How a Nanobody Meets the ParE Toxin, Residue by Residue

The target was ParE, the toxin half of a bacterial toxin-antitoxin pair.

Target sequence: MRIEISRQAEKDLAKIEMPIRKRIIKELLDLENSLAGKDIKKLKGEIDRWRLRVGDYHIIMTIDQDKVIILVLHIGHRREIYR

The binder was a nanobody, a single-domain antibody that meets its target mainly through three loops, CDR1 to CDR3. Its residues are numbered sequentially along the chain.

Starting binder sequence: QVQLVESGGGLVQPGGSLRLSCAASGSNVISLSEGWYRQAPGKQRELVAHIDVDDVPKYADSVKGRFTISRDNAKNTVYLQMNSLKPEDTAVYYCNEERVSISRGRISRAEGEDSWGQGTQVTVSS

Co-folded model of the target and the binder:
């Protein structure tokens, strides 16, 4: 799977402190090879929305099986409201 | 391009100490994990110490208890504290890192040919 990042997700990632940012980046790179063993959950009530959890952070993404692309939409702390 | 610059080597007596530094320079590049390697004349390059993305270190058996790897994320610098040095620690020490870049909507590994610097010489001799 190829990993693409939206402009919003780039901005989100840049606000996260470096130790956690590195971990999130490592987890996203690992998705290129396999989704196995990752804390990934399909979000209810939304079309093609998936959540990867890394520590206290949620990574919201889409998964396009036909194009073999994962698009990271935004990244936020689990206690933050998406609104 | 990322440049790795090792420093802190030198000549020291057995039982002495040295602190090696490895600084990475370059924009848009993040180092996920780093390692120190060494190569003595006529020998293969070997892993000395490694620190992963979670700051968990590991060491070669020959240096455990004497060497400590650490990282300063704010300075993008990795250190190797070498204590109780022995003549057999004499080698050129190199740092290496797993690098990534974030550019144009992509995260990619910044794999270069030879991601090794020139190294820093450590000589332990009476």
């Amino acid at each position: 799977m190829r990993i693409e990042i939206s402009r919003q997700a780039e901005k989100d990632l840049a606000k996260i402190e470096m130790p956690i940012r590195k971990r999130i980046i490592k987890e996203l790179l690992d998705l290129e090879n396999s989704l196995a063993g990752k804390d990934i959950k399909k979000l209810k009530g939304e079309i093609d929305r998936w959540r990867l959890r890394v520590g206290d952070y949620h990574i919201i993404m889409t998964i396009d099986q036909d194009k073999v692309i994962i698009l990271v939409l935004h990244i936020g702390h689990r206690r933050e409201i998406y609104r | 391009q990322v440049q790795l610059v090792e420093s802190g080597g030198g000549l020291v007596q057995p039982g002495g100490s040295l602190r090696l530094s490895c600084a990475a320079s370059g924009s848009n590049v993040i180092s996920l994990s780093e390692g120190w390697y060494r190569q003595a004349p006529g020998k293969q390059r070997e892993l000395v110490a490694h620190i992963d993305v979670d700051d968990v270190p590991k060491y070669a058996d020959s240096v455990k208890g004497r060497f400590t790897i650490s990282r300063d994320n704010a300075k993008n610098t990795v250190y190797l504290q070498m204590n109780s040095l022995k003549p057999e620690d004499t080698a050129v020490y190199y740092c290496n890192e797993e690098r990534v870049s974030i550019s144009r909507g992509r995260i990619s590994r910044a794999e270069g040919e030879d991601s090794w610097g020139q190294g820093t010489q450590v000589t332990v001799s009476s």

The structures were modelled, and every effect on binding described here comes from a computed interface score, not from an experiment.

In the starting model, the nanobody sat across two helical stretches and an edge strand of ParE. In CDR1, Ile30 and Leu32 lay against target Lys22, with Leu32 also reaching target Ile25 and Lys26, while the backbone of Ser31 hydrogen-bonded to Lys22. In CDR2, Val53 covered target Lys22, Arg23 and Lys26, and Asp54 formed a salt bridge with Arg23. CDR3 did the most: Val100, Ile102 and Ile107 met apolar target residues, Glu98 paired with target Lys26, and Gly105 bonded backbone to backbone with strand residue Ile5. This was the first working design.

The first mutant carried Gly105Ser/Arg106His/Arg109Ser, all in CDR3. Gly105 made the strand bond to target Ile5 and a backbone bond to Glu10; Arg106 lay along target Arg2, and Arg109 on Leu29, despite like charges nearby. When these replacements were put into the binder, predicted affinity for the target fell by a large margin, and the working design stayed. The model gave no reliable placement for the mutant. Possibly serine's added side chain crowded the spot where glycine had met the strand.

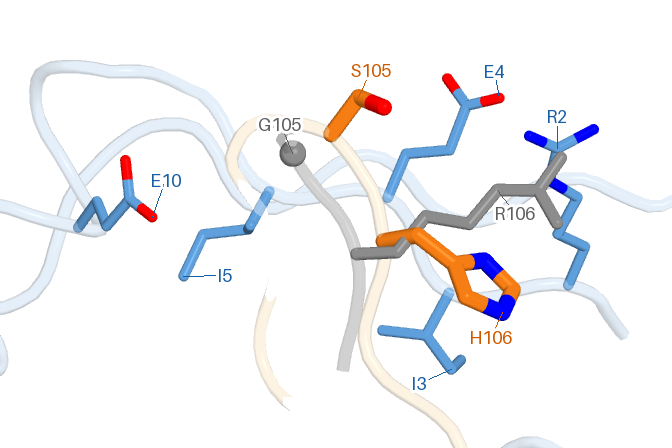
Binder replacements Arg106His and Gly105Ser near target Arg2, Ile3, Glu4, Ile5 and Glu10, with old side chains gray, new ones orange and target residues blue. Only one of the repeated predictions is pictured each time, with dashes for its possible hydrogen bonds; the text follows the consensus of the predictions, so the two can differ.

The second mutant was Ile102Phe/Arg104Lys. Ile102 packed against target Glu10 and Ile25, while Arg104 only grazed Glu10. According to the prediction, this mutant bound the target no differently from the working design, which was kept. Phe102 covered target Ile5, Leu13 and Ile25, and Lys104 made no lasting contact. Binder Glu98 lost its salt bridge with target Lys26, but Arg109 gained one with Glu32, an exchange that may explain the even result.

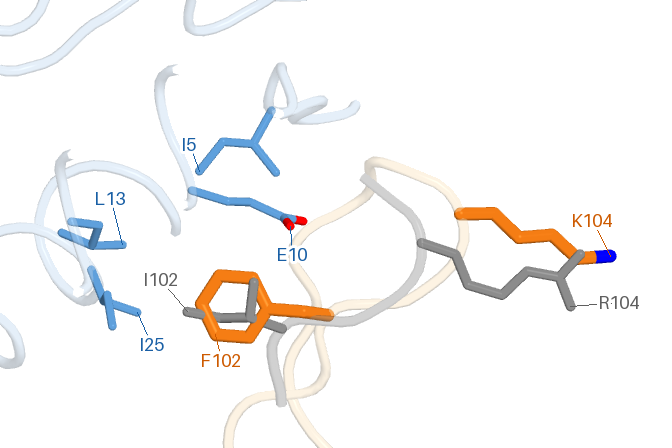
Binder replacements Ile102Phe and Arg104Lys near target Ile5, Glu10, Leu13 and Ile25.

Next came Glu34Gly/Arg106Pro. Glu34, in CDR1, had no lasting contact with the target; Arg106 lay along target Arg2. Relative to the working design, the pair was predicted to be detrimental to binding, and it was dropped. Pro106 rested on target Glu4 instead. Arg104 picked up contacts with target Arg7 and Glu10, but Leu32 lost Lys26 and Ile102 lost Glu10. Proline is shorter than arginine, which probably cost the reach to Arg2.

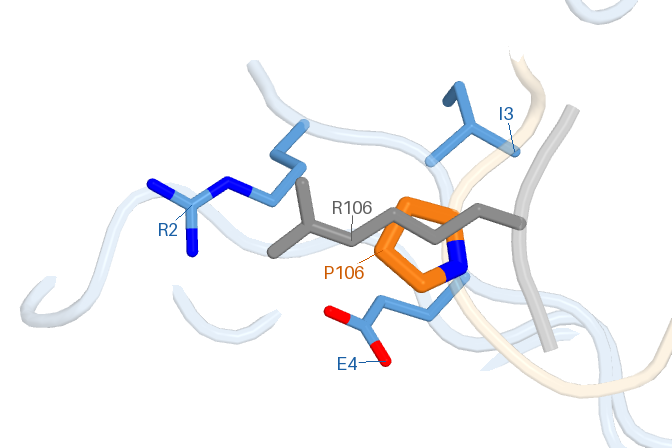
Binder replacement Arg106Pro near target Arg2, Ile3 and Glu4.

The following mutant combined Ile30Val in CDR1, where isoleucine packed on target Lys22, with Asp54Arg in CDR2, where aspartate formed the salt bridge with target Arg23. The predicted verdict was an equivalent binder, so the working design did not change. Val30 touched both Lys22 and Ile25 of the target. Arg54 lay against Arg23 despite the matching positive charges. The extra apolar contact may have offset the lost salt bridge.

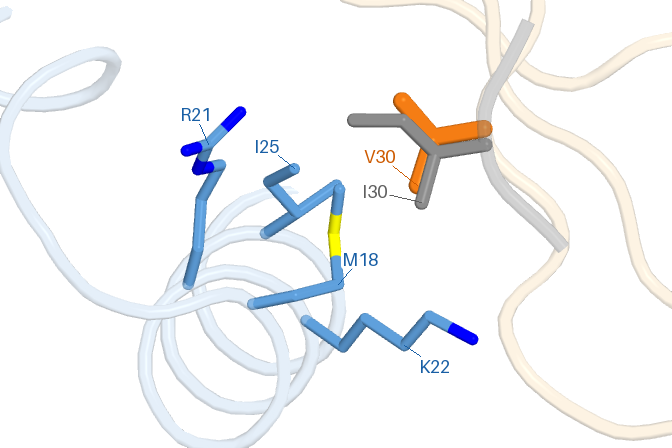
Binder replacement Ile30Val near target Met18, Arg21, Lys22 and Ile25.

Leu32Ala/Asp54Leu/Ile107Thr altered all three loops. Leu32 packed on target Lys22, Ile25 and Lys26; Asp54 paired with Arg23; Ile107 sat among Ile5, Leu28 and Leu29. With these replacements introduced, the predicted affinity of the binder fell steeply, and the mutant was set aside. Its pose could not be trusted, so no new contacts can be described. Alanine and threonine offer less apolar surface than the residues they replaced, a plausible part of the loss.

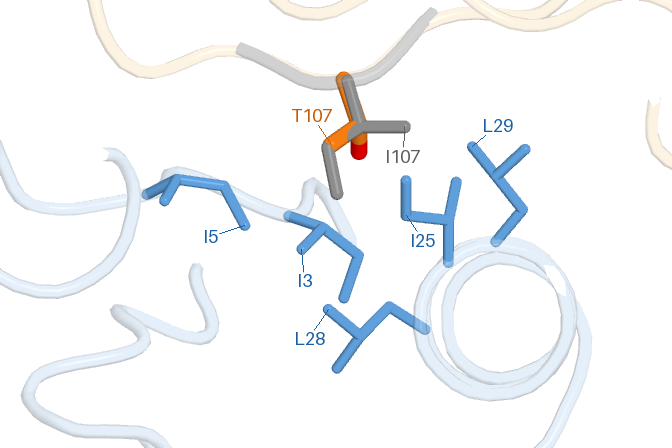
Binder replacement Ile107Thr near target Ile3, Ile5, Ile25, Leu28 and Leu29.

Arg106Ile/Arg109Glu returned to the two CDR3 arginines, one along target Arg2, the other on Leu29 and close to Lys26. Given these replacements, the binder was expected to bind the target worse, and the working design stood. The mutant's placement was uncertain. Glu109 should have suited positive Lys26 better than arginine did, so simple charge matching does not account for the result.

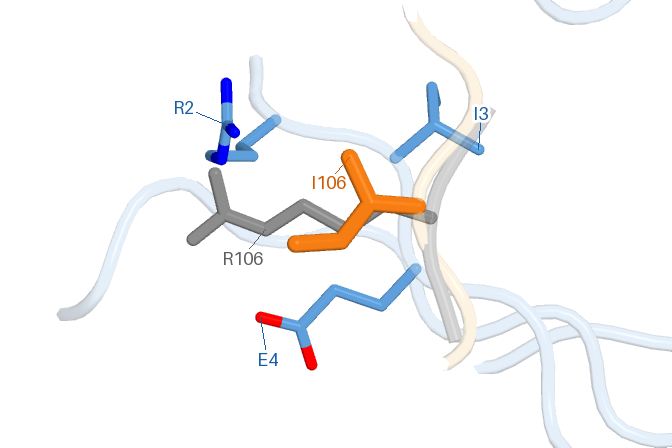
Binder replacement Arg106Ile near target Arg2, Ile3 and Glu4.

Another mutant held Leu32Gly/Glu34Arg/Ile107Ala. Leu32 and Ile107 made the apolar contacts already described, and Glu34 touched nothing steadily. When the three were put into the binder, predicted affinity for the target dropped sharply; the working design was retained. Again no dependable pose emerged. Glycine and alanine leave little side chain to cover the target's apolar patches, which is the likeliest reason.

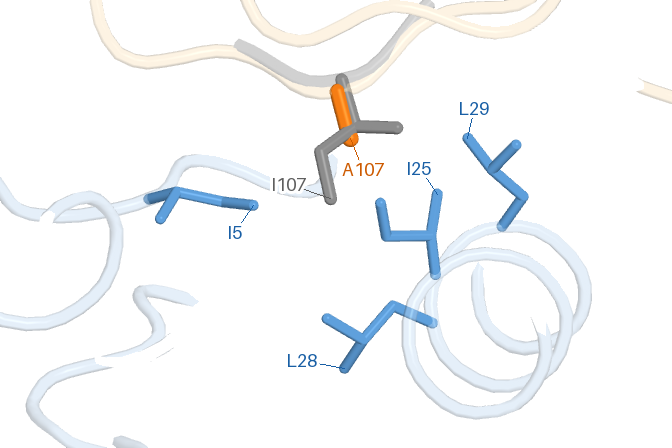
Binder replacement Ile107Ala near target Ile5, Ile25, Leu28 and Leu29.

Leu32Gln/Ile107Glu put polar or charged groups at those same two positions, against target Lys22, Ile25 and Lys26 on one side and Ile5, Leu28 and Leu29 on the other. According to the prediction, the mutant bound the target far worse than the working design, which remained in place. The contacts could not be modelled reliably. A negative charge facing Ile5, Leu28 and Leu29 would be poorly matched, a probable contributor.

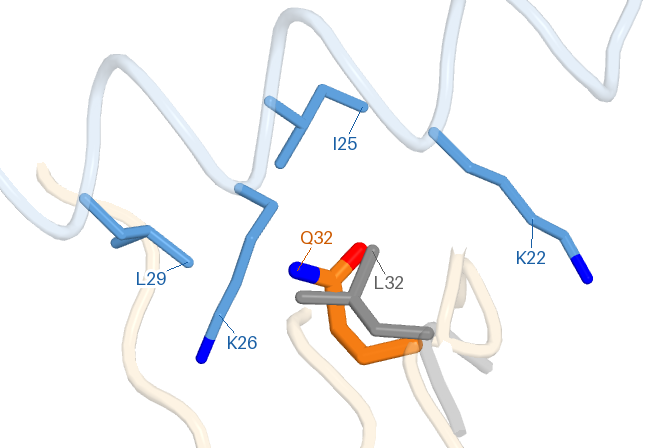
Binder replacement Leu32Gln, laid onto the earlier design's pose, near target Lys22, Ile25, Lys26 and Leu29.

Glu98Gln/Gly105Ile/Ile107Trp changed three CDR3 residues: the salt-bridge partner of target Lys26, the glycine bonded to Ile5 and Glu10, and the isoleucine on Ile5, Leu28 and Leu29. Relative to the working design, the set was predicted to be strongly detrimental to binding, and it was not kept. No trustworthy pose was found. Both isoleucine at 105 and tryptophan at 107 are much bulkier than what they replaced, so crowding is a reasonable suspicion.

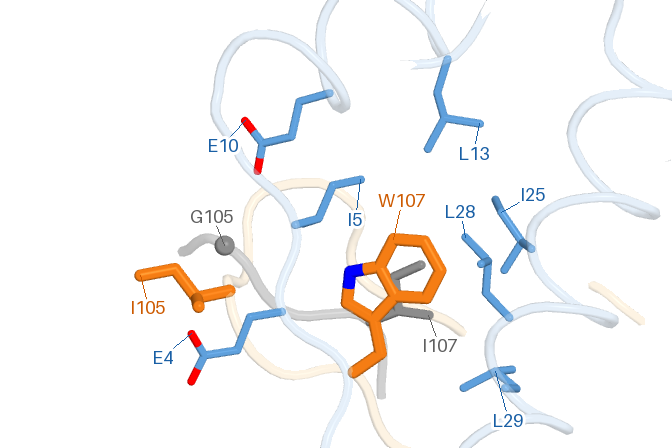
Binder replacements Ile107Trp and Gly105Ile near target Glu4, Ile5, Glu10, Leu13, Ile25, Leu28 and Leu29.

Leu32Thr/Gly105Ser/Arg106Ser touched CDR1 and CDR3. Leu32 covered target Lys22, Ile25 and Lys26, Gly105 bonded to Ile5 and Glu10, and Arg106 lay on Arg2. The predicted verdict was a badly impaired binder, and the working design went on unchanged. The pose was unreliable here too. Threonine and serine are smaller and more polar than leucine and shorter than arginine, so lost packing probably mattered.

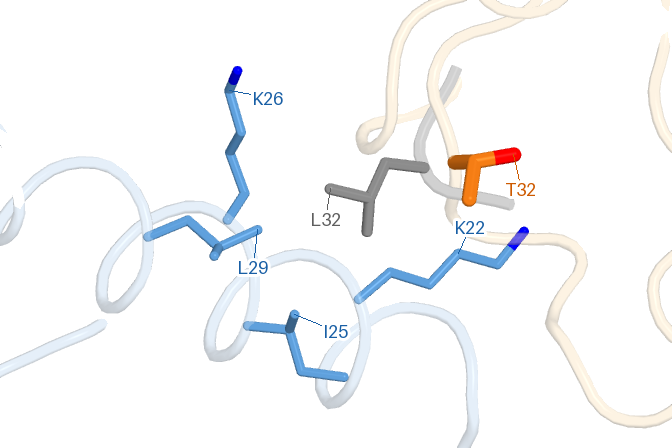
Binder replacement Leu32Thr, laid onto the earlier design's pose, near target Lys22, Ile25, Lys26 and Leu29.

In Ser31Pro/Val53Ser/Arg106Gly, Ser31 gave a backbone hydrogen bond to target Lys22, Val53 packed on Lys22, Arg23 and Lys26, and Arg106 lay on Arg2. With these introduced, the binder's predicted affinity for the target fell heavily, and they were discarded. The new contacts could not be resolved. Serine at 53 and glycine at 106 both remove packing surface, a likely cause, though the shares cannot be divided.

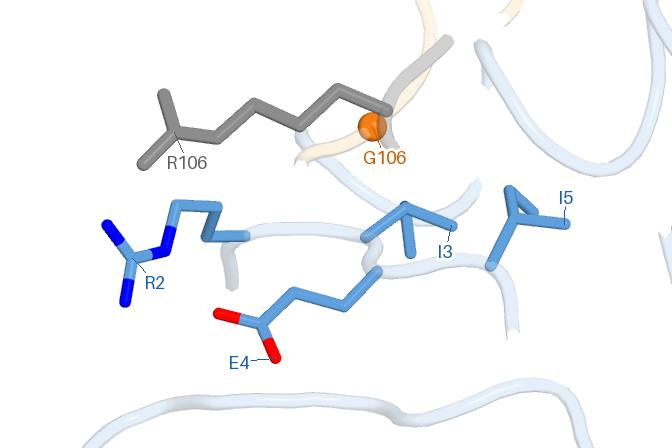
Binder replacement Arg106Gly near target Arg2, Ile3, Glu4 and Ile5.

Ile102Val/Ser103Gly came next. Ile102 packed on target Glu10 and Ile25; Ser103 made no steady contact. Given this pair, the binder was expected to bind the target better, and the mutant became the working design. Val102 settled on target Leu13 and Ile25, and Gly103 came within slight reach of Glu10, while Arg106 lost its packing on Arg2. A compact apolar side chain may suit Leu13 and Ile25, but the two replacements were never separated.

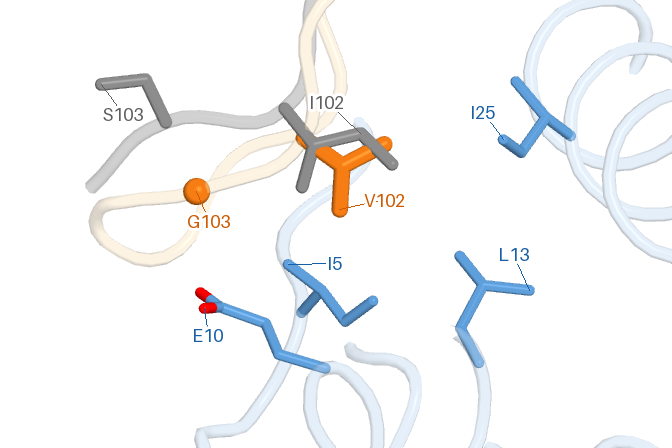
Binder replacements Ile102Val and Ser103Gly near target Ile5, Glu10, Leu13 and Ile25.

Onto that design went Ser31Pro/Ser101Gln/Ser108Thr. Ser31 bonded to target Lys22 through its backbone; the two CDR3 serines had no steady target contacts. When these were put in, predicted affinity for the target held, and the working design was left alone. Pro31 kept the bond, as a backbone contact can survive a change of side chain. Arg106 regained Arg2, whereas Val100 lost Leu29.

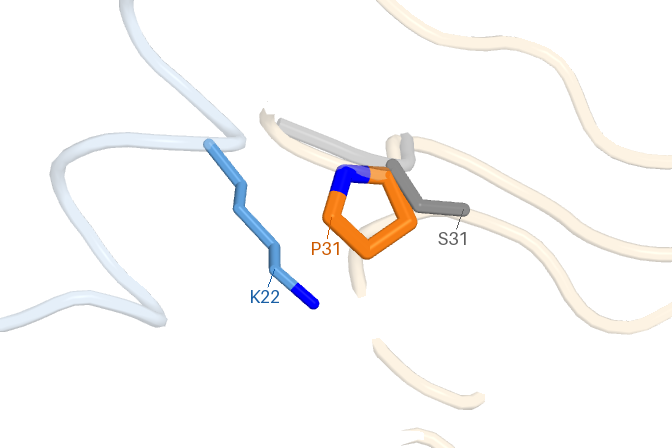
Binder replacement Ser31Pro near target Lys22.

Val100Ile/Gly105Ser was tried on the same design. Val100 packed on target Ile25 and Leu29, and Gly105 held its backbone bonds to Ile5 and Glu10. According to the prediction, the mutant bound the target far worse than the working design, and it was rejected. Its pose was not dependable. As before, the side chain added at 105 may have disturbed the close approach to the strand.

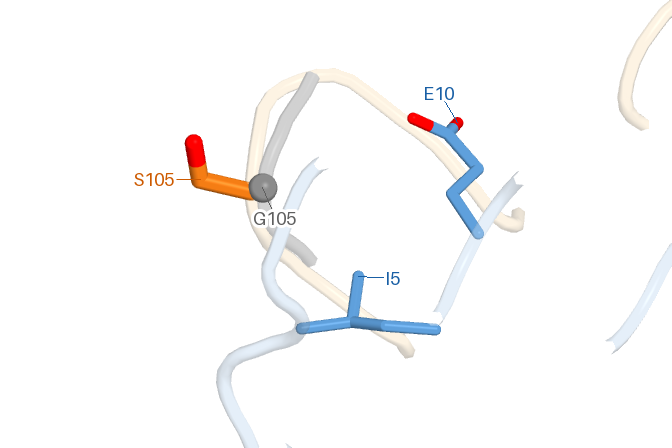
Binder replacement Gly105Ser near target Ile5 and Glu10.

Ile30Asp/Val100Ile kept the second of those replacements but moved the other to CDR1, where Ile30 packed on target Lys22. Relative to the working design, the pair was predicted to be detrimental to binding, and it was abandoned. Ile100 still covered target Ile25 and Leu29, but binder Asp30 made no steady contact. Arg109 gained a salt bridge with the target's own Asp30, yet Val102 lost Leu13 and Ile25, and Gly105 lost Glu10. Trading an apolar side chain for a short charged one probably cost packing.

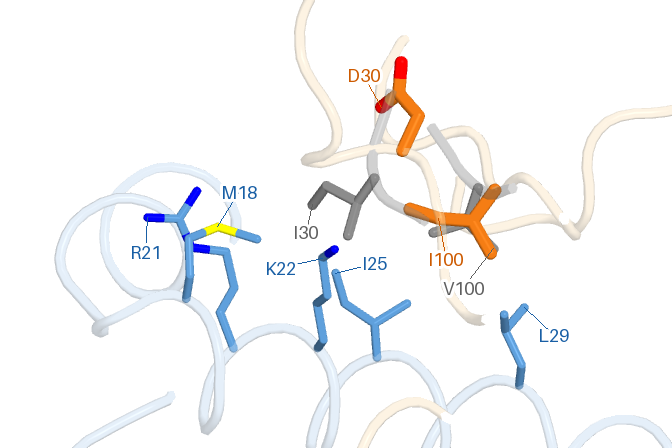
Binder replacements Val100Ile and Ile30Asp near target Met18, Arg21, Lys22, Ile25 and Leu29.

Pro57Leu/Arg99Leu/Ser101Gln involved one CDR2 residue and two in CDR3, none with steady target contacts. The predicted verdict was an improved binder, and all three were carried forward into a new working design. None of the new side chains touched the target steadily either, so the contacts do not explain the gain. An indirect effect on the loops is possible.

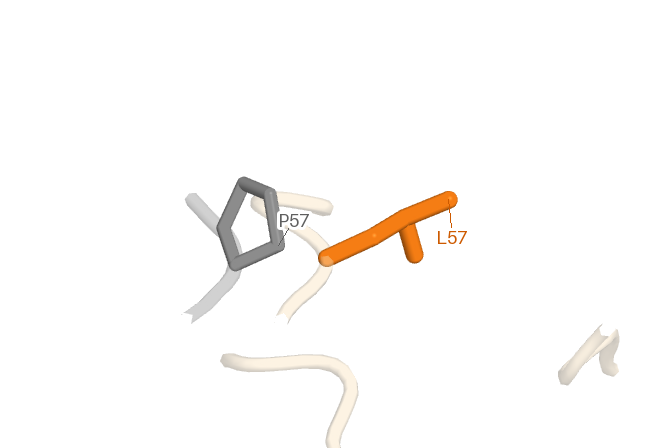
Binder replacement Pro57Leu, with no target residue close enough to be drawn.

Ser31Pro/Ala110Ile/Gly112Pro followed. Ser31 made its backbone bond to target Lys22, and the two residues late in CDR3 touched nothing steadily. With these introduced, the predicted affinity of the binder for the target held steady, so the working design was retained. Pro31 kept the bond, Ile110 and Pro112 stayed clear of the target, and Val53 lost its contact with Arg23.

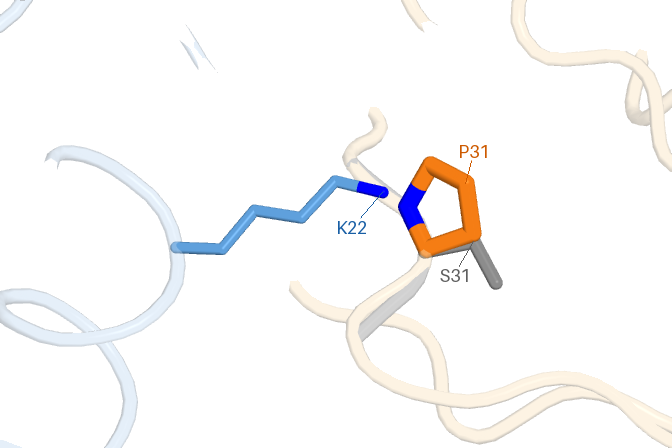
Binder replacement Ser31Pro near target Lys22.

The last mutant, Asn28Gly/Ser31Pro/Ala110Ile, shared two of those replacements but left Gly112 in place and changed Asn28, a CDR1 residue without steady target contact. Given this set, the binder was expected to bind the target better, and it became the working design. Pro31 again kept its backbone bond to Lys22, while Val102 lost Ile25. The contacts do not account for the gain; compared with the previous mutant, either Gly28 helped or Pro112 had been holding the others back.

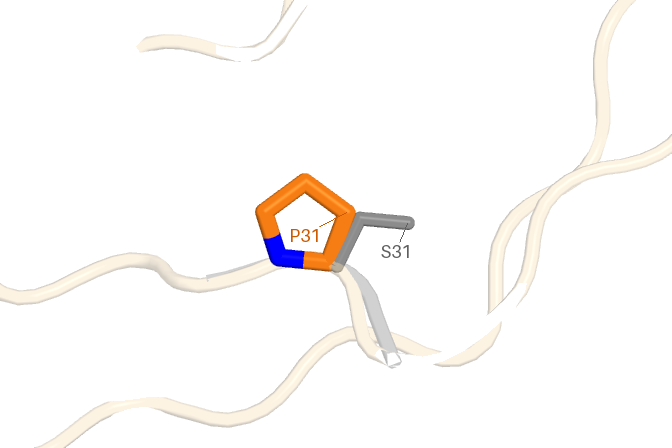
Binder replacement Ser31Pro, with no target residue close enough to be drawn.

That mutant was the best of all, predicted to bind far better than the starting design. It carried Asn28Gly, Ser31Pro, Pro57Leu, Arg99Leu, Ser101Gln, Ile102Val, Ser103Gly and Ala110Ile.

Final binder sequence: QVQLVESGGGLVQPGGSLRLSCAASGSGVIPLSEGWYRQAPGKQRELVAHIDVDDVLKYADSVKGRFTISRDNAKNTVYLQMNSLKPEDTAVYYCNEELVQVGRGRISRIEGEDSWGQGTQVTVSS

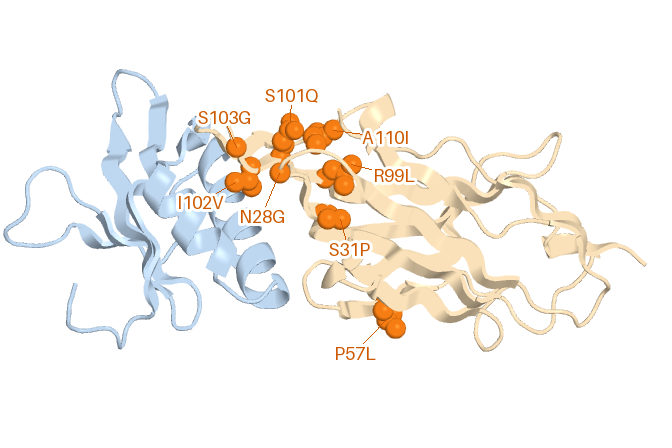
The whole final complex, with the target pale blue, the binder pale orange, and the side chains that differ from the start shown as orange spheres.

The predictions favor a binder that keeps apolar side chains at Leu32 and Ile107, facing the target's Ile25 and its Ile5 and Leu29. Every smaller or polar substitute there, and the bulky tryptophan at 107, appeared in a much weaker mutant, though always in company. Gly105 looks best left as glycine, beside target Ile5: serine or isoleucine there coincided with large losses each time. Arg106 and Arg109 also seem worth keeping. No mutant that changed either one matched its working design, even though both lie near positive target residues.

Other positions were more forgiving. Position 30 accepted valine, but aspartate accompanied a loss. Position 102 tolerated phenylalanine, and valine there came with a gain. Asp54 gave way to arginine without predicted harm when Ile30Val was also present, so its salt bridge with target Arg23 may not be essential. Proline at 31 preserved the backbone bond to Lys22 wherever the pose was clear. Finally, two of the three predicted gains came from replacements with no steady target contact, so residues outside the interface deserve attention too, even when their effect cannot be explained.